Our target is the YchJ-like middle NTF2-like domain-containing protein from Syntrophotalea acetylenica.

Target sequence: MADNSGKNAHMLQEAAQLVLNRCEAFRRNDFRFIFSTYHKDAPFLQAFATCEEYLQYARQHLQGAFRILSCRVIGMRSVAGDEAQVLFCLEVACSGVVQSTVELACIRRVGEKLHYHSGAKRNLSEFSGRVENITFEDFLDSDSLLFF

Starting minibinder: MSKAENLKKILKKLGIEITPEIENMTADELLSEIEKILEEGDEEAEQIIAGYGPRAYAWVMAEIDKR

Predicted structure:
């Protein structure tokens, strides 16, 4: 492993900030920011041929569909190479029902910038303890994960 | 990370056993199964999907609409 602990701490802070910035962008319906911060190889983006196609999807299916109540980073870690993982909890009101999702976001550096690649998702109701006790190991079972 | 893998996981969350038949279904076949469950008027099914985030629900509905 490279001995770059100070640079890794910087990367992790940037990754956490990217997650928070994307949550705020969803709150404001700033879908150009969402599109521009996806990694080009992001699995979700493979469904859209162009930015305009993504924007049309977002306006139709995301805008007005939910209200983000909170976004809380639980943990961060570096993975080999230029990848960071950010564990966060998202509280959302949808159709009058409030639910919480826990996501492990995979974020990759390309050049000088970090990009959101994908996120494995679980419902907070799948956990019996405090949200602070949720760990990266809780996302190892691929059979229980949804990726977007 | 494939569309079919996400859809099978959604079916599992909806209480459907992933049999070998379901394991081998195409994305379109999996979407048809999810659509049938949603059409049965089961508001619980919609909220189960929404519990993995509004993007998950929106994505499922968009994929159904494309067919």
């Amino acid at each position: 492993m490279a001995d770059n602990s100070g640079k890794n701490a910087h990367m992790l802070q940037e990754a956490a900030q990217l997650v928070l910035n994307r949550c705020e962008a969803f709150r404001r319906n700033d879908f150009r920011f969402i599109f521009s911060t996806y990694h080009k190889d992001a699995p979700f983006l493979q469904a859209f041929a162009t930015c305009e196609e993504y924007l049309q999807y977002a306006r139709q299916h995301l805008q007005g569909a939910f209200r983000i109540l909170s976004c809380r980073v639980i943990g961060m870690r570096s993975v080999a190479g230029d990848e960071a993982q950010v564990l966060f909890c998202l509280e959302v009101a949808c159709s009058g029902v409030v639910q919480s999702t826990v996501e492990l976001a995979c974020i990759r550096r390309v050049g000088e910038k970090l990009h959101y690649h994908s996120g494995a998702k679980r419902n907070l109701s799948e956990f019996s303890g405090r949200v602070e006790n949720i760990t990266f190991e809780d996302f190892l079972d691929s059979d229980s994960l949804l990726f977007f | 990370m494939s569309k079919a893998e996400n859809l099978k996981k959604i079916l599992k969350k909806l209480g459907i056993e992933i049999t070998p038949e379901i394991e081998n279904m195409t994305a379109d076949e999996l979407l048809s199964e999810i659509e049938k469950i949603l059409e049965e008027g089961d508001e619980e099914a919609e909220q189960i999907i929404a519990g993995y985030g509004p993007r998950a629900y929106a994505w499922v509905m968009a994929e159904i609409d494309k067919r």

Every structure and binding effect we discuss comes from a prediction model, with no laboratory test behind it.

The first trial is M1D/K12Y/K13L. Binder M1 rests on target F147, K12 grazes target D143, and K13 forms a salt bridge with target E126 and a hydrogen bond to the S144 backbone. Next to the starting design, our reference, this variant is predicted to bind far worse. The model cannot place it reliably. Losing K13's polar contacts may matter, but we cannot separate the replacements.

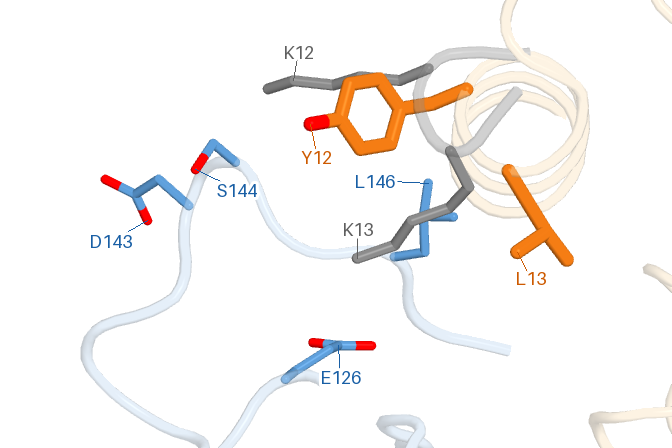
K13L and K12Y near target E126, D143, S144 and L146, with old side chains gray, new ones orange and target residues blue. Throughout, dashed lines are the polar contacts of just the one model drawn; some don't hold up in repeat predictions, and the text doesn't count them.

Now take K9N/Q47L/M61F. Binder K9 lies along target D143, L145 and L146, bonding to the backbone of S142 and L145. Q47 touches target V97 and bonds to Q99, while M61 has no lasting partner. Together, the replacements make the predicted interaction stronger, and this becomes the reference. N9 keeps the L145 bond, L47 keeps V97 and its backbone bond to Q99, and F61 brushes target H61. Binder K12 also gains a bond to the target's D143 backbone, so the shorter asparagine may let helix 1 settle, although the credit is shared.

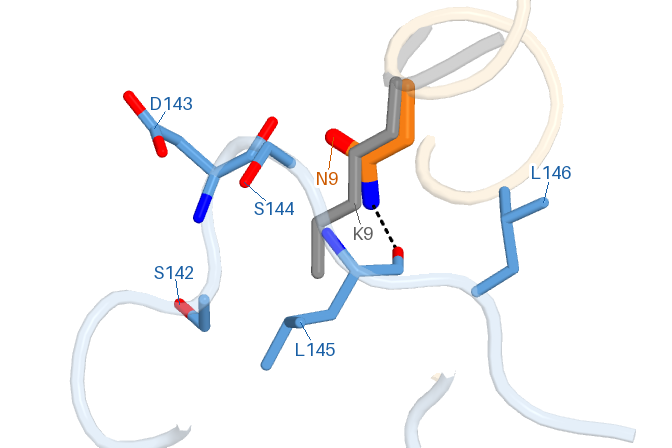
K9N beside target residues S142 through L146.

In N6G, we replace a helix 1 asparagine that hydrogen-bonds to the backbone of target F147. On its own, this appears to disfavor binding strongly in the model. Glycine hardly reaches target L146 and F147, and binder K12 and K13 lose their bonds to the target backbone. Removing the side chain probably loosens this whole stretch, especially as glycine tends to destabilize helices.

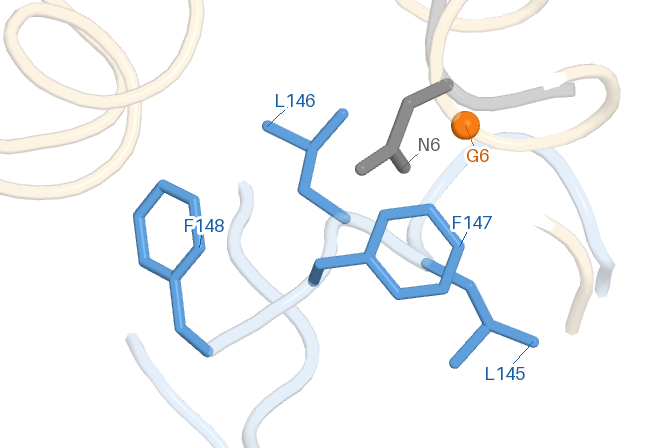
N6G beside target L145, L146, F147 and F148.

Next comes N9K/A50P/R55D. Binder N9 bonds to target L145, and A50 touches C94. R55 pairs with target E103 and bonds to Y116, but sits near the positive R22 and K121. Predicted affinity worsens. K9 merely rests on target L146, P50 has no stable contact, and D55 only skims F44 and F148. Helix 1 also loses its bonds to the target backbone. Any of these replacements could be responsible.

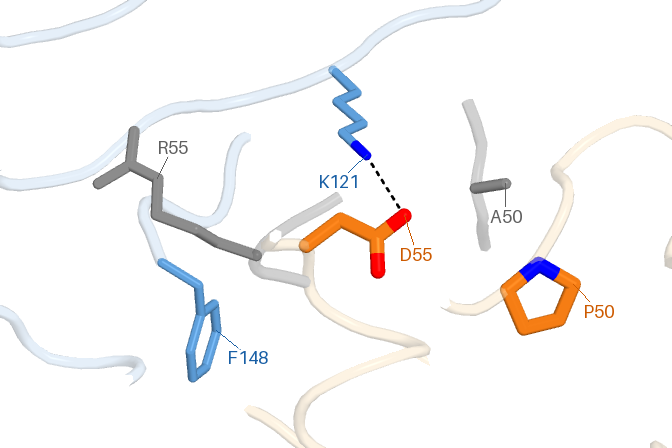
R55D and A50P near target K121 and F148, with the old binder laid onto the new pose.

With E63M, we change a helix 5 glutamate that has no consistent target contact. Next to the reference, the variant is predicted to bind better, so we carry it forward. M63 lies against target Q46 and A47, and binder W59 now reaches A47 too. A flexible, nonpolar side chain seems to cover surface that glutamate leaves unused.

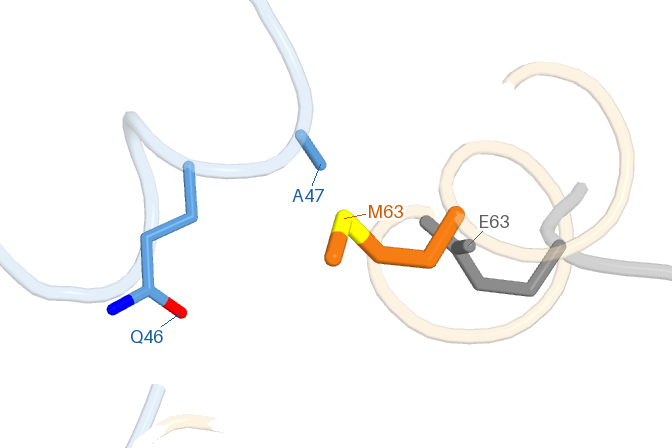
E63M beside target Q46 and A47.

Consider P54S. This proline, at the start of binder helix 5, nestles against target F26, L62 and F66. Serine makes the predicted interaction much weaker, and no dependable pose emerges. The likely reason is that a small polar group replaces neither the ring's hydrophobic packing nor its rigidity.

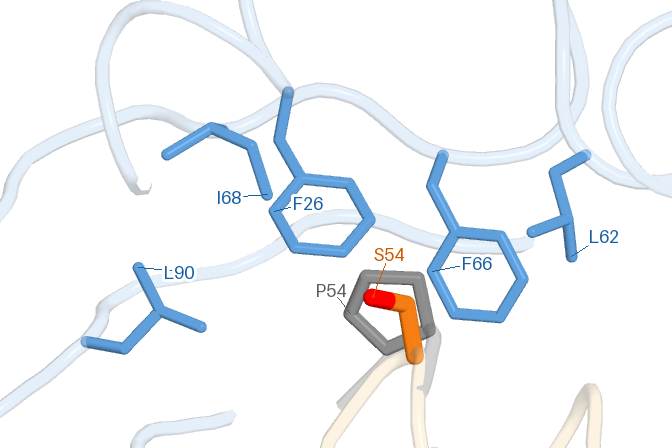
P54S near target F26, L62, F66, I68 and L90, with the variant laid onto the earlier design's pose.

Further along that helix is A62D, where the alanine touches target F48. Taken alone, it appears to be very unfavorable for predicted binding. D62 sits against target Y57 and H61 instead, while binder P54 loses target F26. Pressing a carboxylate into these aromatic surroundings probably costs hydration and shifts the helix.

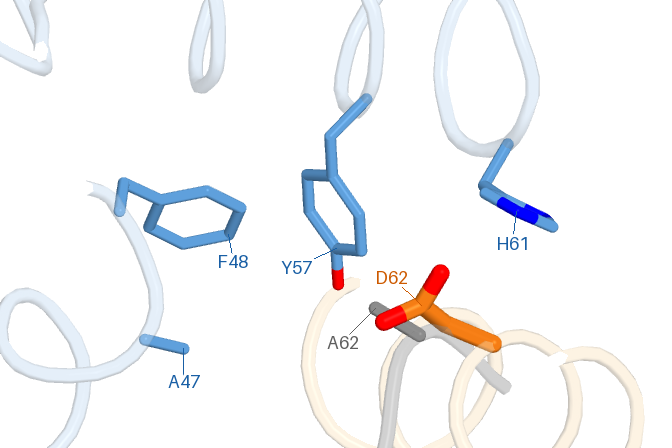
A62D among target A47, F48, Y57 and H61.

We then try N9K by itself. In the reference, binder N9 touches target S144 and bonds to the L145 backbone. Computed affinity drops sharply. Lysine rests on target D143 without that bond, and binder K12 and K13 lose their backbone partners too. This suggests that the compact amide helps align helix 1, and that it contributed to the earlier gain with K9N/Q47L/M61F.

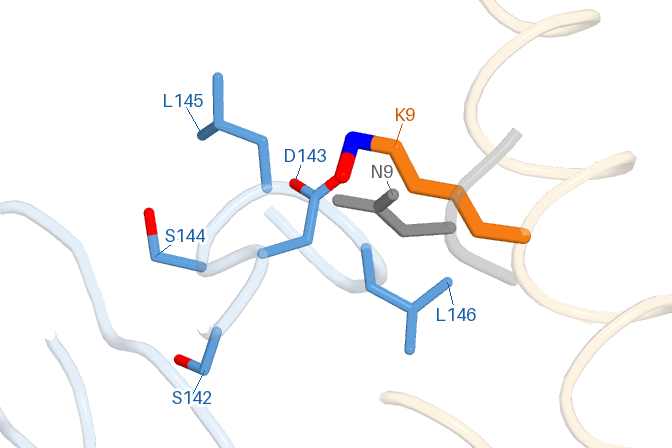
N9K beside target residues S142 through L146.

Our next trial is R55E. The binder's arginine contacts target F26, F44 and Y116 and pairs with E103, with R22 and K121 close by. Compared with the reference, the variant is expected to bind better, and it takes over. E55 forms salt bridges with target R22 and K121 and hydrogen bonds with Y38 and Y116. These apparently outweigh the new repulsion from E103. Aspartate made no such bridges earlier, perhaps because it is shorter, though other replacements accompanied it.

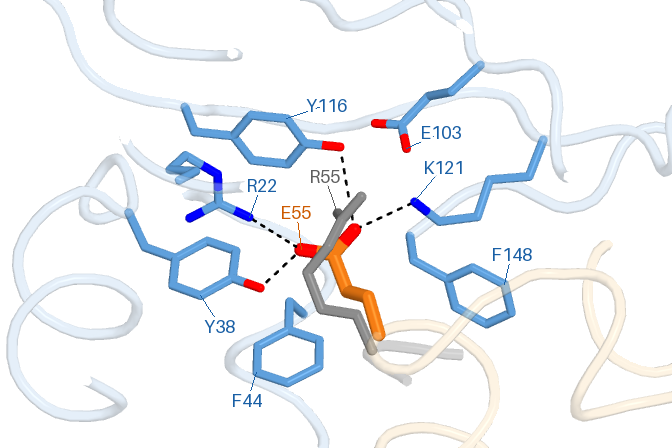
R55E among target R22, Y38, F44, E103, Y116, K121 and F148.

A27D takes us to binder helix 3, where the alanine has no regular target partner. The predicted interaction is neither stronger nor weaker, and the reference stays. Aspartate finds no partner either, so this position probably lies too far away for its charge to matter.

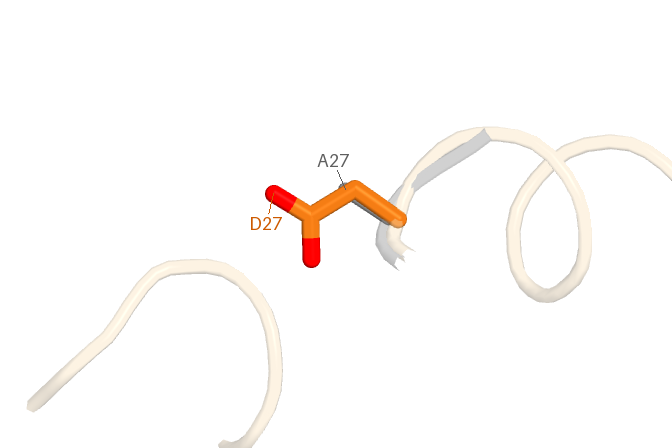
A27D, with no target residue close enough to draw.

D65E lengthens an acidic side chain on binder helix 5 that makes no sustained contact. Alone, it appears to be binding-neutral in the model, and we leave it behind. Glutamate preserves the charge and still does not engage the target.

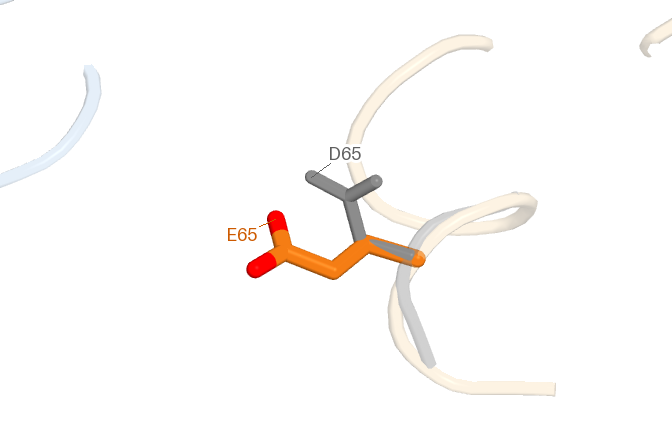
D65E, with no target residue near enough to show.

In K3A, the binder's lysine only brushes target Q46. Predicted affinity is maintained, and the reference is unchanged. Alanine gives up that glancing contact, which presumably contributes little.

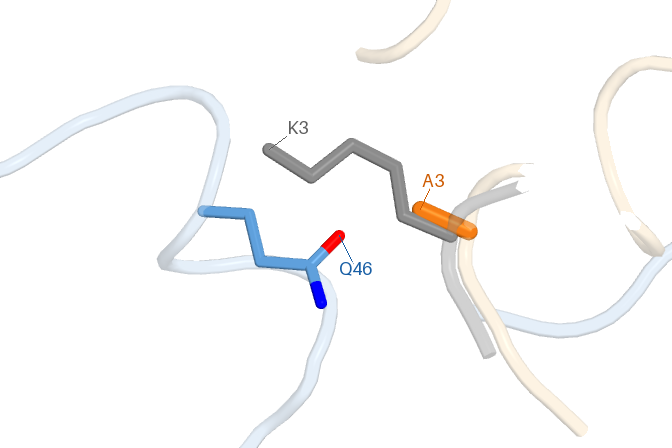
K3A near target Q46.

Now we combine K3L/I10V/I48T. Binder K3 grazes target Q46, I10 leans on L146, and I48 has no persistent target contact. This variant is predicted to bind as well as the reference, and is not adopted. L3 still grazes Q46, V10 still meets L146, and T48 stays uninvolved. The smaller valine seems sufficient for that hydrophobic contact.

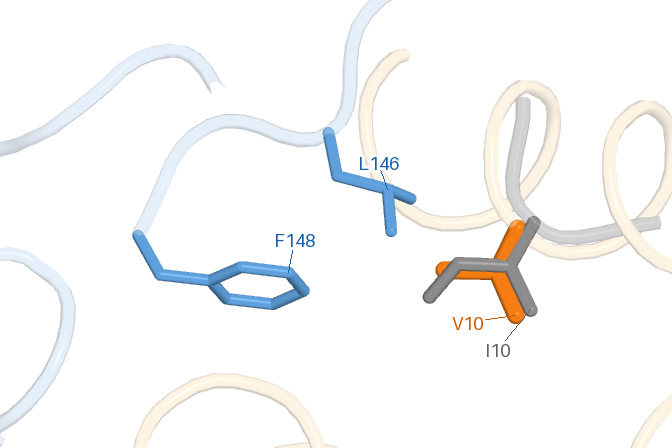
I10V beside target L146 and F148.

With N6M, we return to the binder asparagine that touches target F147 and bonds to its backbone. Relative to the reference, which we keep, the modelled interaction is about equally strong. Methionine loses the bond but spreads across target L146, F147 and F148. Recalling glycine, we can infer that this position needs a side chain that engages the target, through either packing or hydrogen bonding.

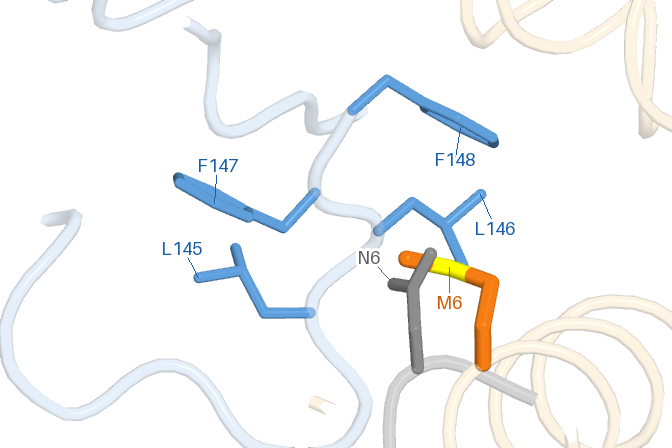
N6M beside target L145, L146, F147 and F148.

Y52D/G53N/P54G rewrites the binder's turn between helices 4 and 5. Y52 lies across target K121, R122, N123 and L146 and bonds to E126. G53 makes a backbone bond to target T101, and P54 meets F26, L62 and F66. In the prediction, the combination strongly disfavors binding. No trustworthy pose remains. Losing the proline may be enough, as with P54S, so we cannot assign the other replacements a share.

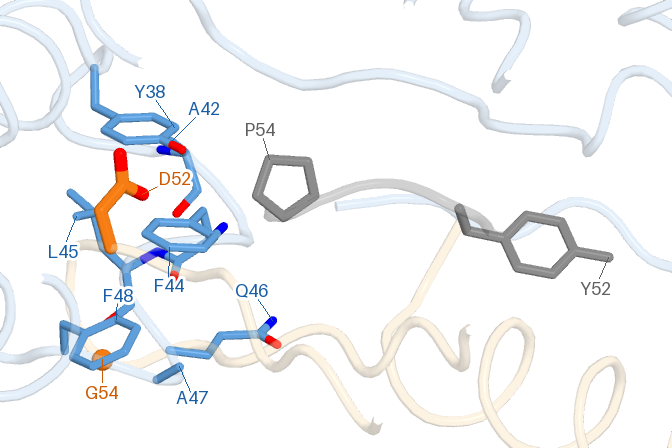
Y52D and P54G with target Y38, A42 and F44 through F48, the variant laid onto the earlier design's pose.

I10F enlarges the binder residue resting on target L146. Expected affinity holds level, so the reference stands. Phenylalanine reaches target F148 as well, while binder N6 loses its packing against F147. These changes may cancel, and the position seems to accept hydrophobic side chains of varied size.

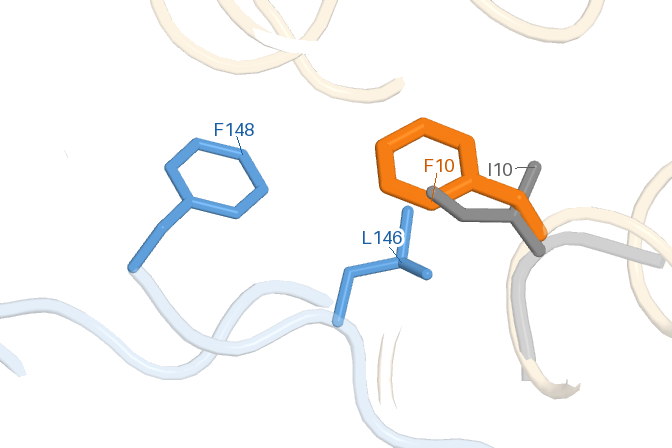
I10F beside target L146 and F148.

In Y57K, we replace the binder's tyrosine lying on target L62 and F66. The variant is predicted to bind about equally well and does not displace the reference. Lysine keeps those contacts and bonds to the target's H61 backbone, while binder E55 loses its bond to target Y116. Lysine's long hydrocarbon stem can apparently stand in for the ring.

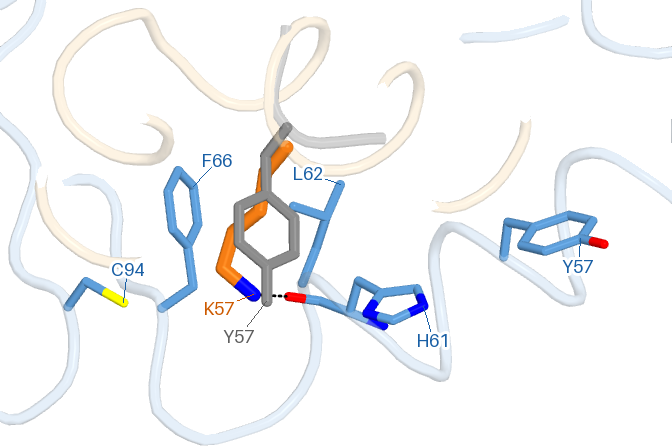
Y57K among target Y57, H61, L62, F66 and C94.

The best design overall carries K9N/Q47L/R55E/M61F/E63M. It has a confidently modelled interface and is predicted to bind far better than the starting design.

Final sequence: MSKAENLKNILKKLGIEITPEIENMTADELLSEIEKILEEGDEEAELIIAGYGPEAYAWVFAMIDKR

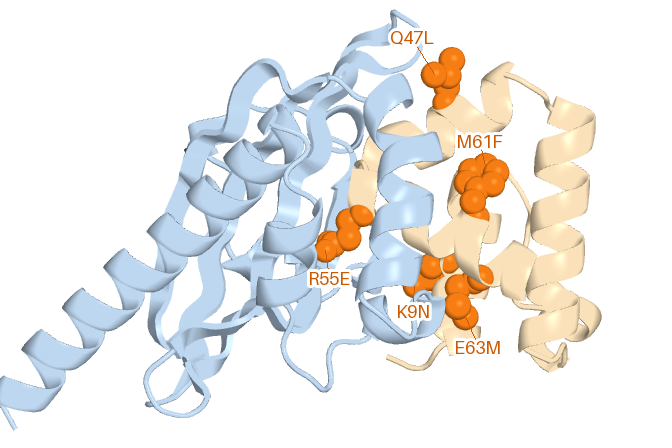
The final complex, with the target pale blue, the binder pale orange and side chains that differ from the start as orange spheres.

So what does this target want? On binder helix 1, the predictions favor asparagine at 9, bonding to the backbone of target L145, and asparagine or methionine at 6, against F147. Position 10 accepts valine, isoleucine or phenylalanine on target L146. Binder K12 and K13 bond to the neighboring target backbone, and Y52 and G53 hold the turn against the target, though none was tested alone.

On helix 5, the predictions favor proline at 54 against target F26, L62 and F66, and glutamate at 55 facing R22 and K121. They also favor small, nonpolar alanine at 62 beside target F48, and methionine at 63 over Q46 and A47. Binder W59 packs against target F44, A47 and F148 but was never varied, while positions 3, 27, 57 and 65 tolerate the replacements tried. The predictions argue against glycine at 6, lysine at 9, losing the proline at 54, and aspartate at 62.